How can a small helical protein hold on to a surface that is oily in the middle and charged at the rim? That was the problem posed by a largely helical site on an ArsR family transcriptional regulator from Actinomycetota, where leucine, isoleucine and valine lay beside arginines and aspartates. Every structure here came from computation, and every verdict on binding was a prediction drawn from a modelled interface, not a measurement.

The target sequence: MSDLDPLIHPPARLRLMTMLSAVSEAEFATLRDRLDVSDSVLSKHIATLVGAGYVKSRKGVRVGRRTTWVALTPPGSRALARHVAALRELIADVDAPRQTTPADG

The starting binder, 80 residues long: MSKKEKLSKEQYELFLELLLVLSELAKEAGFKKELKGIKKAYEKAKKGKMTKAEAKKHMKKYAKQLDKLIEKVDKKKEEQ

The predicted pose of the binder on its target:
């Protein structure tokens, strides 16, 4: 899948970035519960996306507990949009006669 | 070209990815009926019961819904 972003392609990270695209920021616990993954798995995904510049996080304290807030960056938003567009193009090709479908370019 | 042709493994995985995106956007947009239909399509596809013809029908439907969902979510973010 030459046009798919390998950082976004894994299902958990795709879901994570899509959830973040719909809000200004989200709490770690909310993301974890919706993804149905462990703290460590989610932390690893967030760290990967932060390292790529797709996501940012900030730490805070609420009711005496540490809270992490996560948000999509503008570069992350653009990367997700390109990934979704590439998905649509590749899936549209499933019905193409041969090779007359547009490629991402 | 054959309408009975089954999806390849790679095509299958791509379709599942699209359904995951649609499901998350539908949740955020509050589109409960669409979300229910998307989840049903996801479960059927995950079980390997979806034909190429059926997937094509869903892709055309969801391509239109994807644009609407993105637009709705973007407007919601701008209002905040």
């Amino acid at each position: 899948m030459s046009d798919l972003d390998p950082l976004i392609h894994p299902p958990a990270r795709l879901r994570l970035m899509t959830m973040l695209s719909a809000v200004s920021e989200a709490e770690f616990a909310t993301l974890r519960d919706r993804l149905d993954v462990s703290d460590s798995v989610l932390s690893k995904h967030i760290a990967t996306l932060v390292g790529a510049g797709y996501v940012k996080s900030r730490k805070g304290v609420r009711v005496g507990r540490r809270t992490t807030w996560v948000a999509l960056t503008p570069p992350g938003s653009r990367a997700l949009a390109r990934h979704v567009a590439a998905l649509r193009e590749l899936i549209a090709d499933v019905d193409a006669p041969r090779q007359t479908t547009p490629a991402d370019g | 070209m054959s309408k009975k042709e089954k999806l390849s493994k790679e095509q299958y995985e791509l379709f599942l990815e699209l359904l995951l995106v649609l499901s998350e956007l539908a949740k955020e947009a509050g589109f409960k009926k669409e979300l229910k239909g998307i989840k049903k399509a996801y479960e059927k596809a995950k079980k390997g019961k979806m034909t190429k013809a059926e997937a094509k029908k869903h892709m055309k439907k969801y391509a239109k819904q994807l644009d609407k969902l993105i637009e709705k979510v973007d407007k919601k973010k701008e209002e905040q």

The binder met the target mainly through its first and third helices. Each mutant was compared with the reference, the best design up to that point.

The first mutant put aspartate in place of the binder's Glu13, which had no steady contact with the target. Predicted binding was about the same, and the reference stayed. The shorter acid made no lasting contact either.

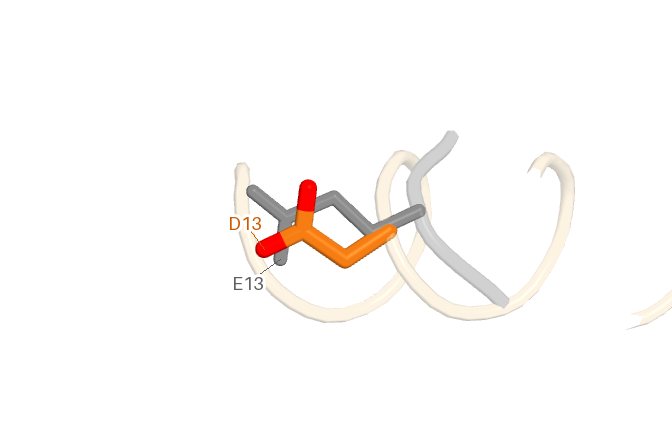
Aspartate in place of Glu13, with no target residue near enough to draw; the close-ups show old side chains in gray, new ones in orange and target residues in blue. Each close-up shows one of several predicted models, with close polar atoms joined by dashes; only those that persist from model to model count as bonds in the text.

Next came phenylalanine in place of Leu7, methionine for Leu14, glutamate for Leu66 and arginine for Lys77. Leu7 had been free of the target, Leu14 had rested on its Leu4, Leu87, Leu90 and Ile91, Leu66 on Arg88, and Lys77 on Ser21 and Ala22. This mutant was predicted to bind worse and was dropped. It had no reliable pose, so no single substitution could be blamed.

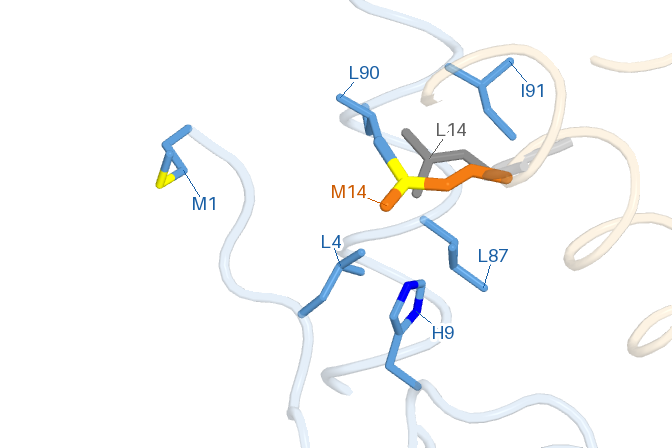
Methionine in place of Leu14, with target residues including Leu4, Leu87, Leu90 and Ile91.

Leucine then went in place of Glu17, which had hydrogen-bonded to the target's His9 and His83 and leaned on its Leu14 and Leu87. The mutant was predicted to bind better and became the reference. Leucine gave up the hydrogen bonds, lay against His9, Leu14 and Leu87, and added the target's Pro11. Burying a carboxylate means stripping away its water, and in this greasy spot the hydrogen bonds probably had not repaid that cost.

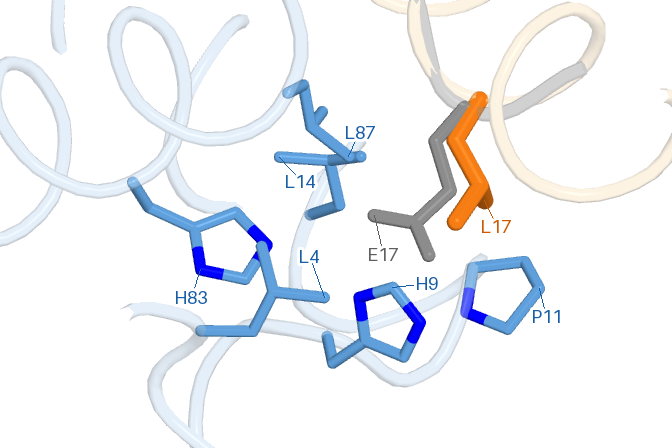
Leucine in place of Glu17, with target His9, Pro11, Leu14, His83 and Leu87.

Another mutant combined phenylalanine in place of Leu14, aspartate for Glu24, glutamine for Ala63 and lysine for Leu66. Leu14 had touched the target's Leu90 and Ile91, and Glu24 had formed salt bridges with its Arg15 and Arg34. Ala63 had made a backbone hydrogen bond to Arg88, and Leu66 had lain against Val84 and Arg88. Predicted binding was far worse, and the reference stood. No trustworthy pose emerged, though a shortened acid and a lysine beside an arginine were plausible liabilities.

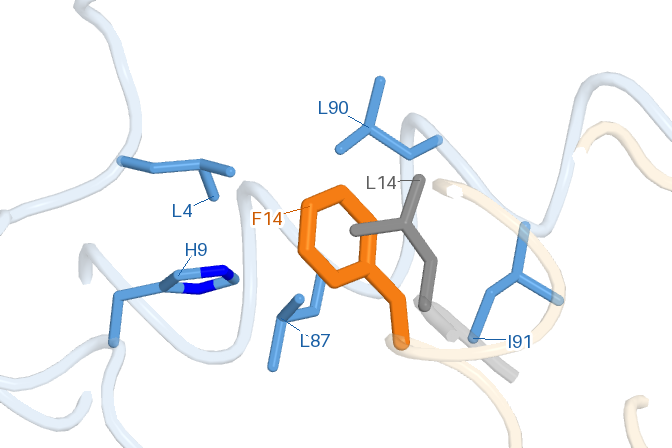
Phenylalanine in place of Leu14, with target Leu4, His9, Leu87, Leu90 and Ile91.

Phenylalanine in place of Leu66 was paired with asparagine in place of Lys77. The leucine had covered the target's Val84 and Arg88, while the lysine had hydrogen-bonded to the backbone of its Ser21 and touched Ala22 and Val23. The pair was predicted to bind worse and was set aside. The ring kept both of leucine's partners, but asparagine traded all of lysine's for a hydrogen bond to the target's Ser77. That loss seemed the likelier cause.

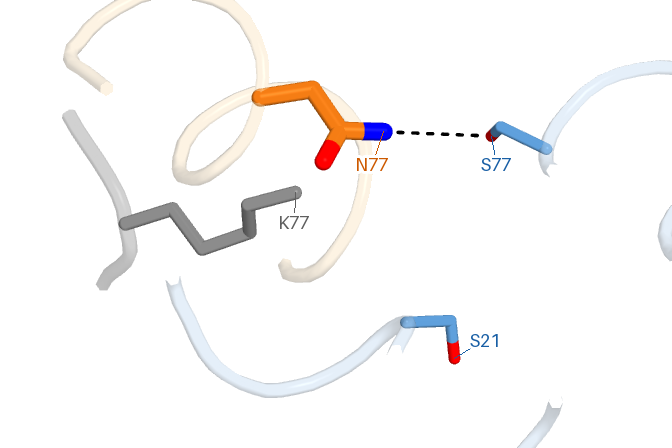
Asparagine in place of Lys77, with the old binder laid onto the new pose and target Ser21 and Ser77 drawn.

Then came proline in place of Lys3, lysine for Leu17, arginine for Lys56 and tryptophan for Val73. Lys3 had no steady partner, Leu17 had sat by the target's His9 and Leu87, Lys56 by Asp95 and Val73 by Ala22. The prediction was for worse binding, so the reference held. Tryptophan reached the target's Ser21, Leu80, Ala81 and Val84, and Arg56 moved to Val94. Lys17 hydrogen-bonded to His9 but left Leu87, and the binder's Lys77 lost its backbone bond. Returning a charge to position 17 may have contributed.

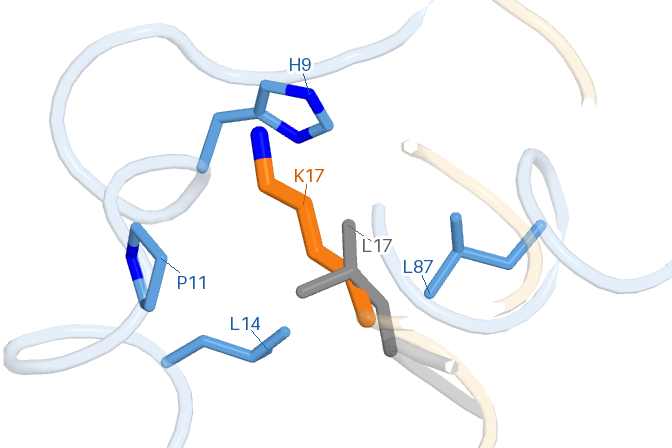
Lysine in place of Leu17, with target His9, Pro11, Leu14 and Leu87.

Lysine in place of Glu5 reversed the charge of a loop residue with no lasting hold on the target. Predicted binding was essentially unchanged, as was the reference. The lysine found no partner either.

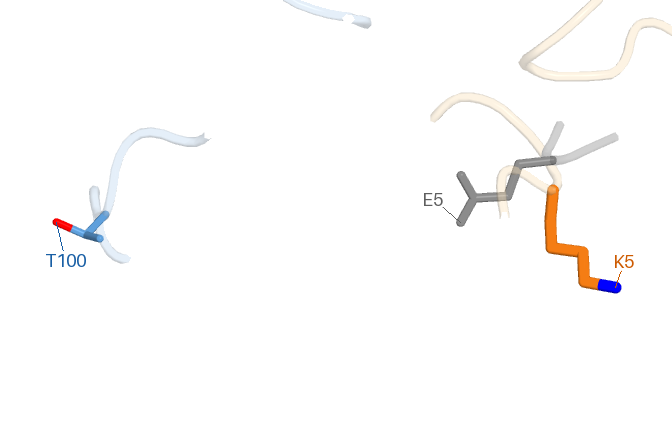
Lysine in place of Glu5, with target Thr100.

The next mutant carried glutamate in place of Ser2, arginine for Glu5, and isoleucine for both Leu18 and Leu25. Only the leucines had touched the target, at Ile91 and Thr18 respectively. It was predicted to bind far worse and was discarded. Ile25 stayed on Thr18, but Ile18 switched to Leu87, and the binder's Leu17, Leu66 and Lys77 each lost a contact. Isoleucine branches closer to the backbone than leucine, which may have disturbed how the helix sat.

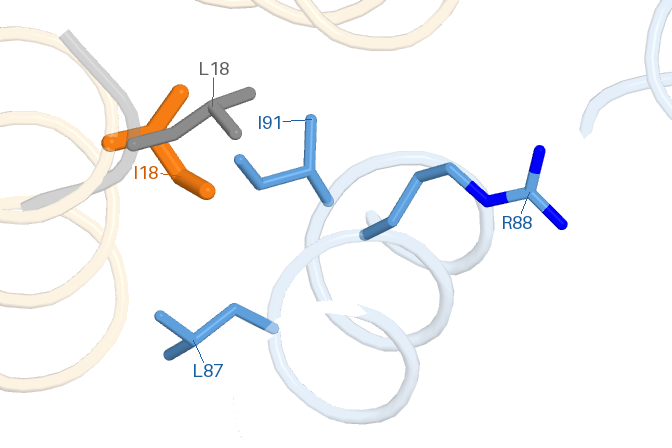
Isoleucine in place of Leu18, with target Leu87, Arg88 and Ile91.

Phenylalanine in place of Glu24 came with threonine in place of Lys27. The glutamate had bridged the target's Arg15 and Arg34, while the lysine had sat near the like charge of Arg34. Far worse binding was predicted, and neither was kept. There was no dependable pose, but losing the salt bridges plausibly outweighed any relief from repulsion.

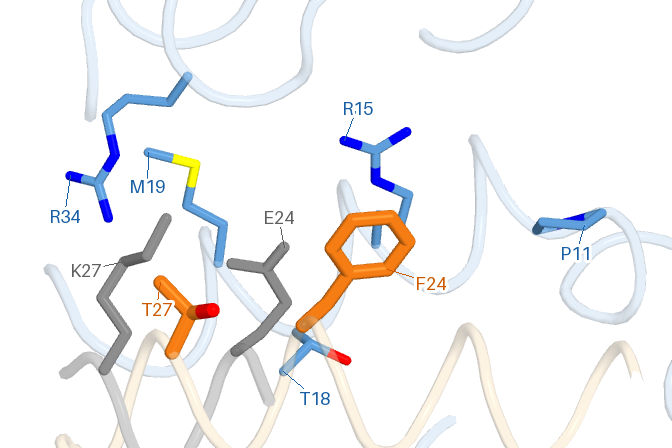
Phenylalanine in place of Glu24 and threonine in place of Lys27, with target Pro11, Arg15, Thr18, Met19 and Arg34.

Serine in place of Leu17 accompanied glutamate in place of Lys49. The leucine had touched the target's His9, Pro11, Leu14 and Leu87, and the lysine nothing steadily. This mutant was predicted to bind better and took over as the reference. Serine retained only Leu87, and Glu49 stayed clear of the target. The contacts did not explain the gain, but they suggested that position 17 did not need bulk.

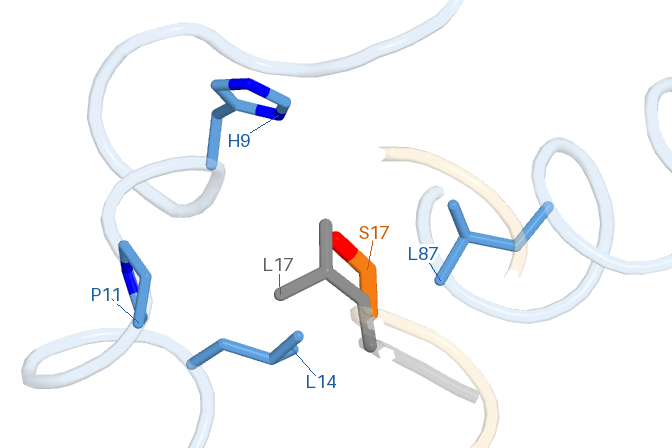
Serine in place of Leu17, with target His9, Pro11, Leu14 and Leu87.

Serine in place of the unengaged Glu5 was then tried with glutamine in place of Val73, which had rested on the target's Ala22. Predicted binding was worse, leaving the reference as it was. Glutamine still touched Ala22, but the binder's Lys77 came away from Ala22 and Val23. The longer, polar side chain may have unsettled its neighbor.

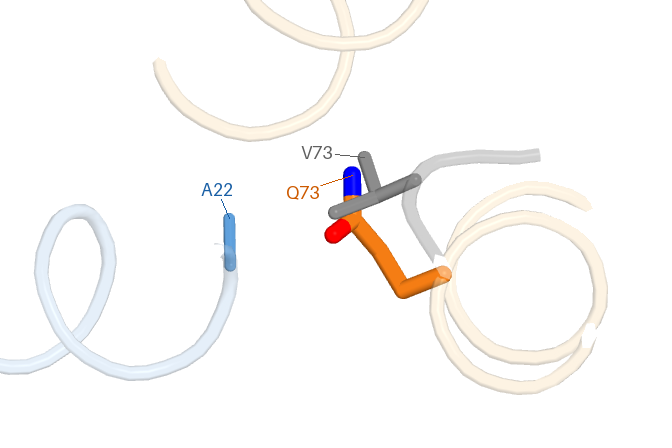
Glutamine in place of Val73, with target Ala22.

Another combination put serine in place of Glu13, lysine back for Glu49, isoleucine for Met59 and leucine for Gln65. Glu13 had grazed the target's His9, Met59 had lain on its Ile91 and Ala92, and the other two had no steady contacts. The mutant was predicted to bind better, and all four went into the new reference. Among them only Ile59 touched the target, at Ile91. A less flexible hydrophobic side chain may have suited that spot, though its effect was not isolated.

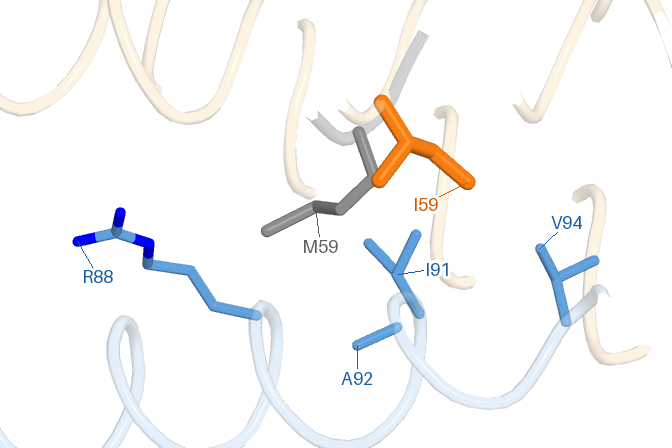
Isoleucine in place of Met59, with target Arg88, Ile91, Ala92 and Val94.

Tryptophan in place of Leu14 arrived with methionine for Ser17, arginine for Lys52 and phenylalanine for Lys77. Leu14 had touched the target's Leu87, Leu90 and Ile91, Ser17 its Leu87, and Lys52 nothing steadily, while Lys77 had held the Ser21 backbone. This design was predicted to bind far worse and went no further. Trp14 and Met17 gained partners and Arg52 bonded to the target's Val94 backbone, but the pose shifted. Phe77 moved to the target's Pro74 and Arg78, and the binder's Ala63 and Val73 lost their holds. The added bulk probably pushed the binder out of register.

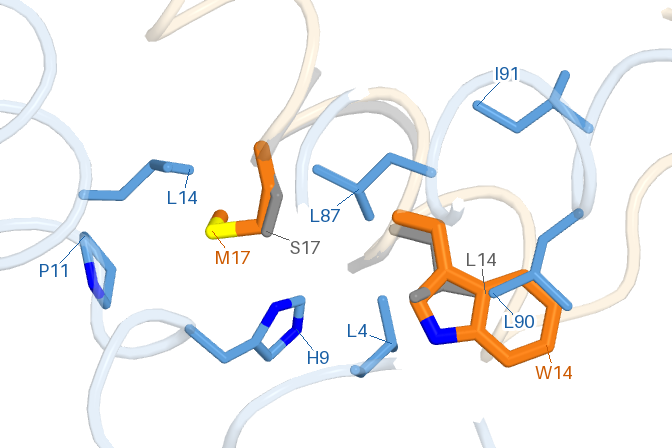
Tryptophan in place of Leu14 and methionine in place of Ser17, with target residues including His9, Leu87, Leu90 and Ile91.

Glutamate in place of Gln11, which had touched the target's Val94 in the starting design and still did, was joined by tyrosine in place of Glu24, the partner of its Arg15 and Arg34. Predicted binding was far worse, and the reference remained. No credible pose was found, as with the other mutants lacking Glu24, although each carried further substitutions.

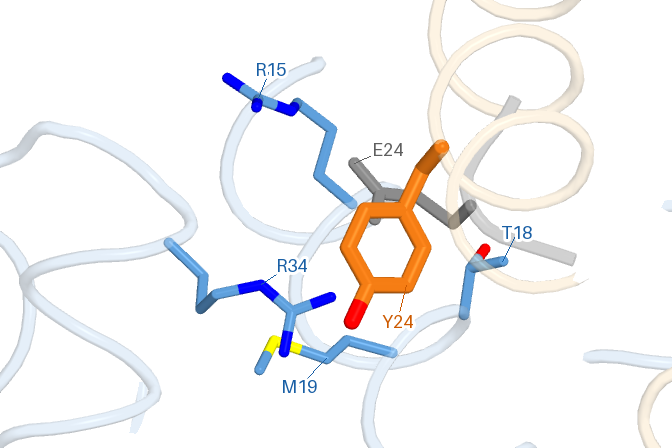
Tyrosine in place of Glu24, with target Arg15, Thr18, Met19 and Arg34.

Next were serine in place of Met1, aspartate for Lys46, asparagine for Ala63 and alanine for Asp74. Only Ala63 had a steady contact, its backbone hydrogen bond to the target's Arg88. Better binding was predicted, and this mutant became the reference. Asparagine kept that bond and added another to Arg88, while the binder's Lys52 reached Val94 and its Lys77 bonded to the Val23 backbone. An amide oxygen is a natural acceptor for arginine, making Asn63 a likely but unproven contributor.

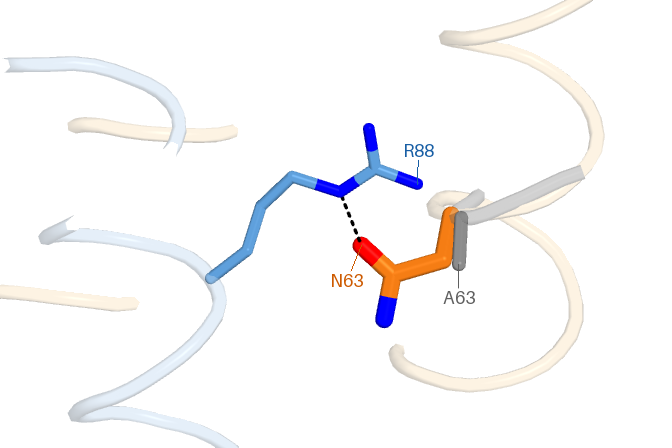
Asparagine in place of Ala63, with target Arg88.

Arginine in place of Leu7 came with alanine for Ser17, threonine for Val21 and isoleucine for Leu25. Leu7 had by now settled on the target's Val94, Ser17 on Leu87, Val21 on Leu14 and Val84, and Leu25 on Thr18. The mutant was predicted to bind far worse and was not kept. It lacked a reliable pose, but polar groups at positions 7 and 21 may have suited their oily partners poorly.

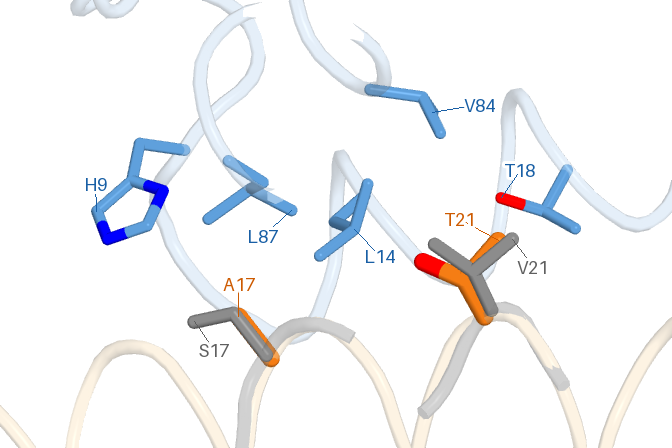
Threonine in place of Val21 and alanine in place of Ser17, with target His9, Leu14, Thr18, Val84 and Leu87.

The best design overall was therefore the reference carrying Asn63, along with Ser1, Ser13, Ser17, Asp46, Ile59, Leu65 and Ala74. It had a confidently modelled interface and was predicted to bind far better than the start.

Its sequence: SSKKEKLSKEQYSLFLSLLLVLSELAKEAGFKKELKGIKKAYEKADKGKMTKAEAKKHIKKYNKLLDKLIEKVAKKKEEQ

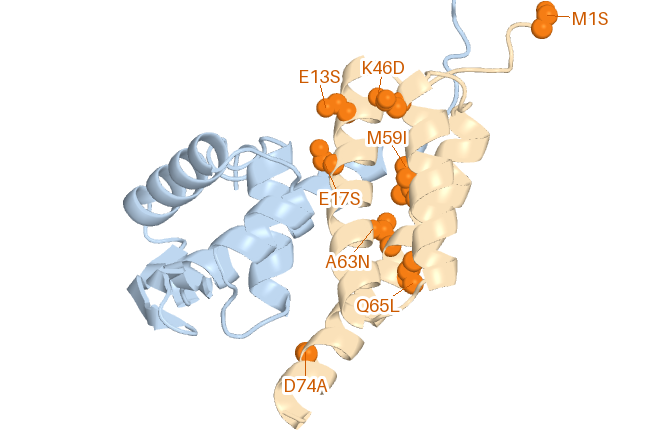
The whole final complex, with the target pale blue, the binder pale orange and side chains that differ from the start as orange spheres.

What, then, did this target want? The predictions favored medium-sized aliphatic side chains at the center: the binder's Leu14, Leu18, Val21 and Ile59 against the target's Leu14, Val84, Leu90, Ile91 and Val94. At position 17 they favored an uncharged residue, the only gain traced to a single substitution, and serine was large enough. Around the rim they favored Glu24 and Glu28 facing the target's Arg15 and Arg34, Asn63, Leu66 and Asp67 around its Arg88, and Val73 and Lys77 beside its Ser21 to Val23.

Although most substitutions were tested in groups, the predictions argued against replacing Glu24 or Lys77, putting aromatic bulk at position 14, or bringing charge to positions 17 and 66. Extra contacts offered no predicted benefit when they came with the loss of those that held the helices in place.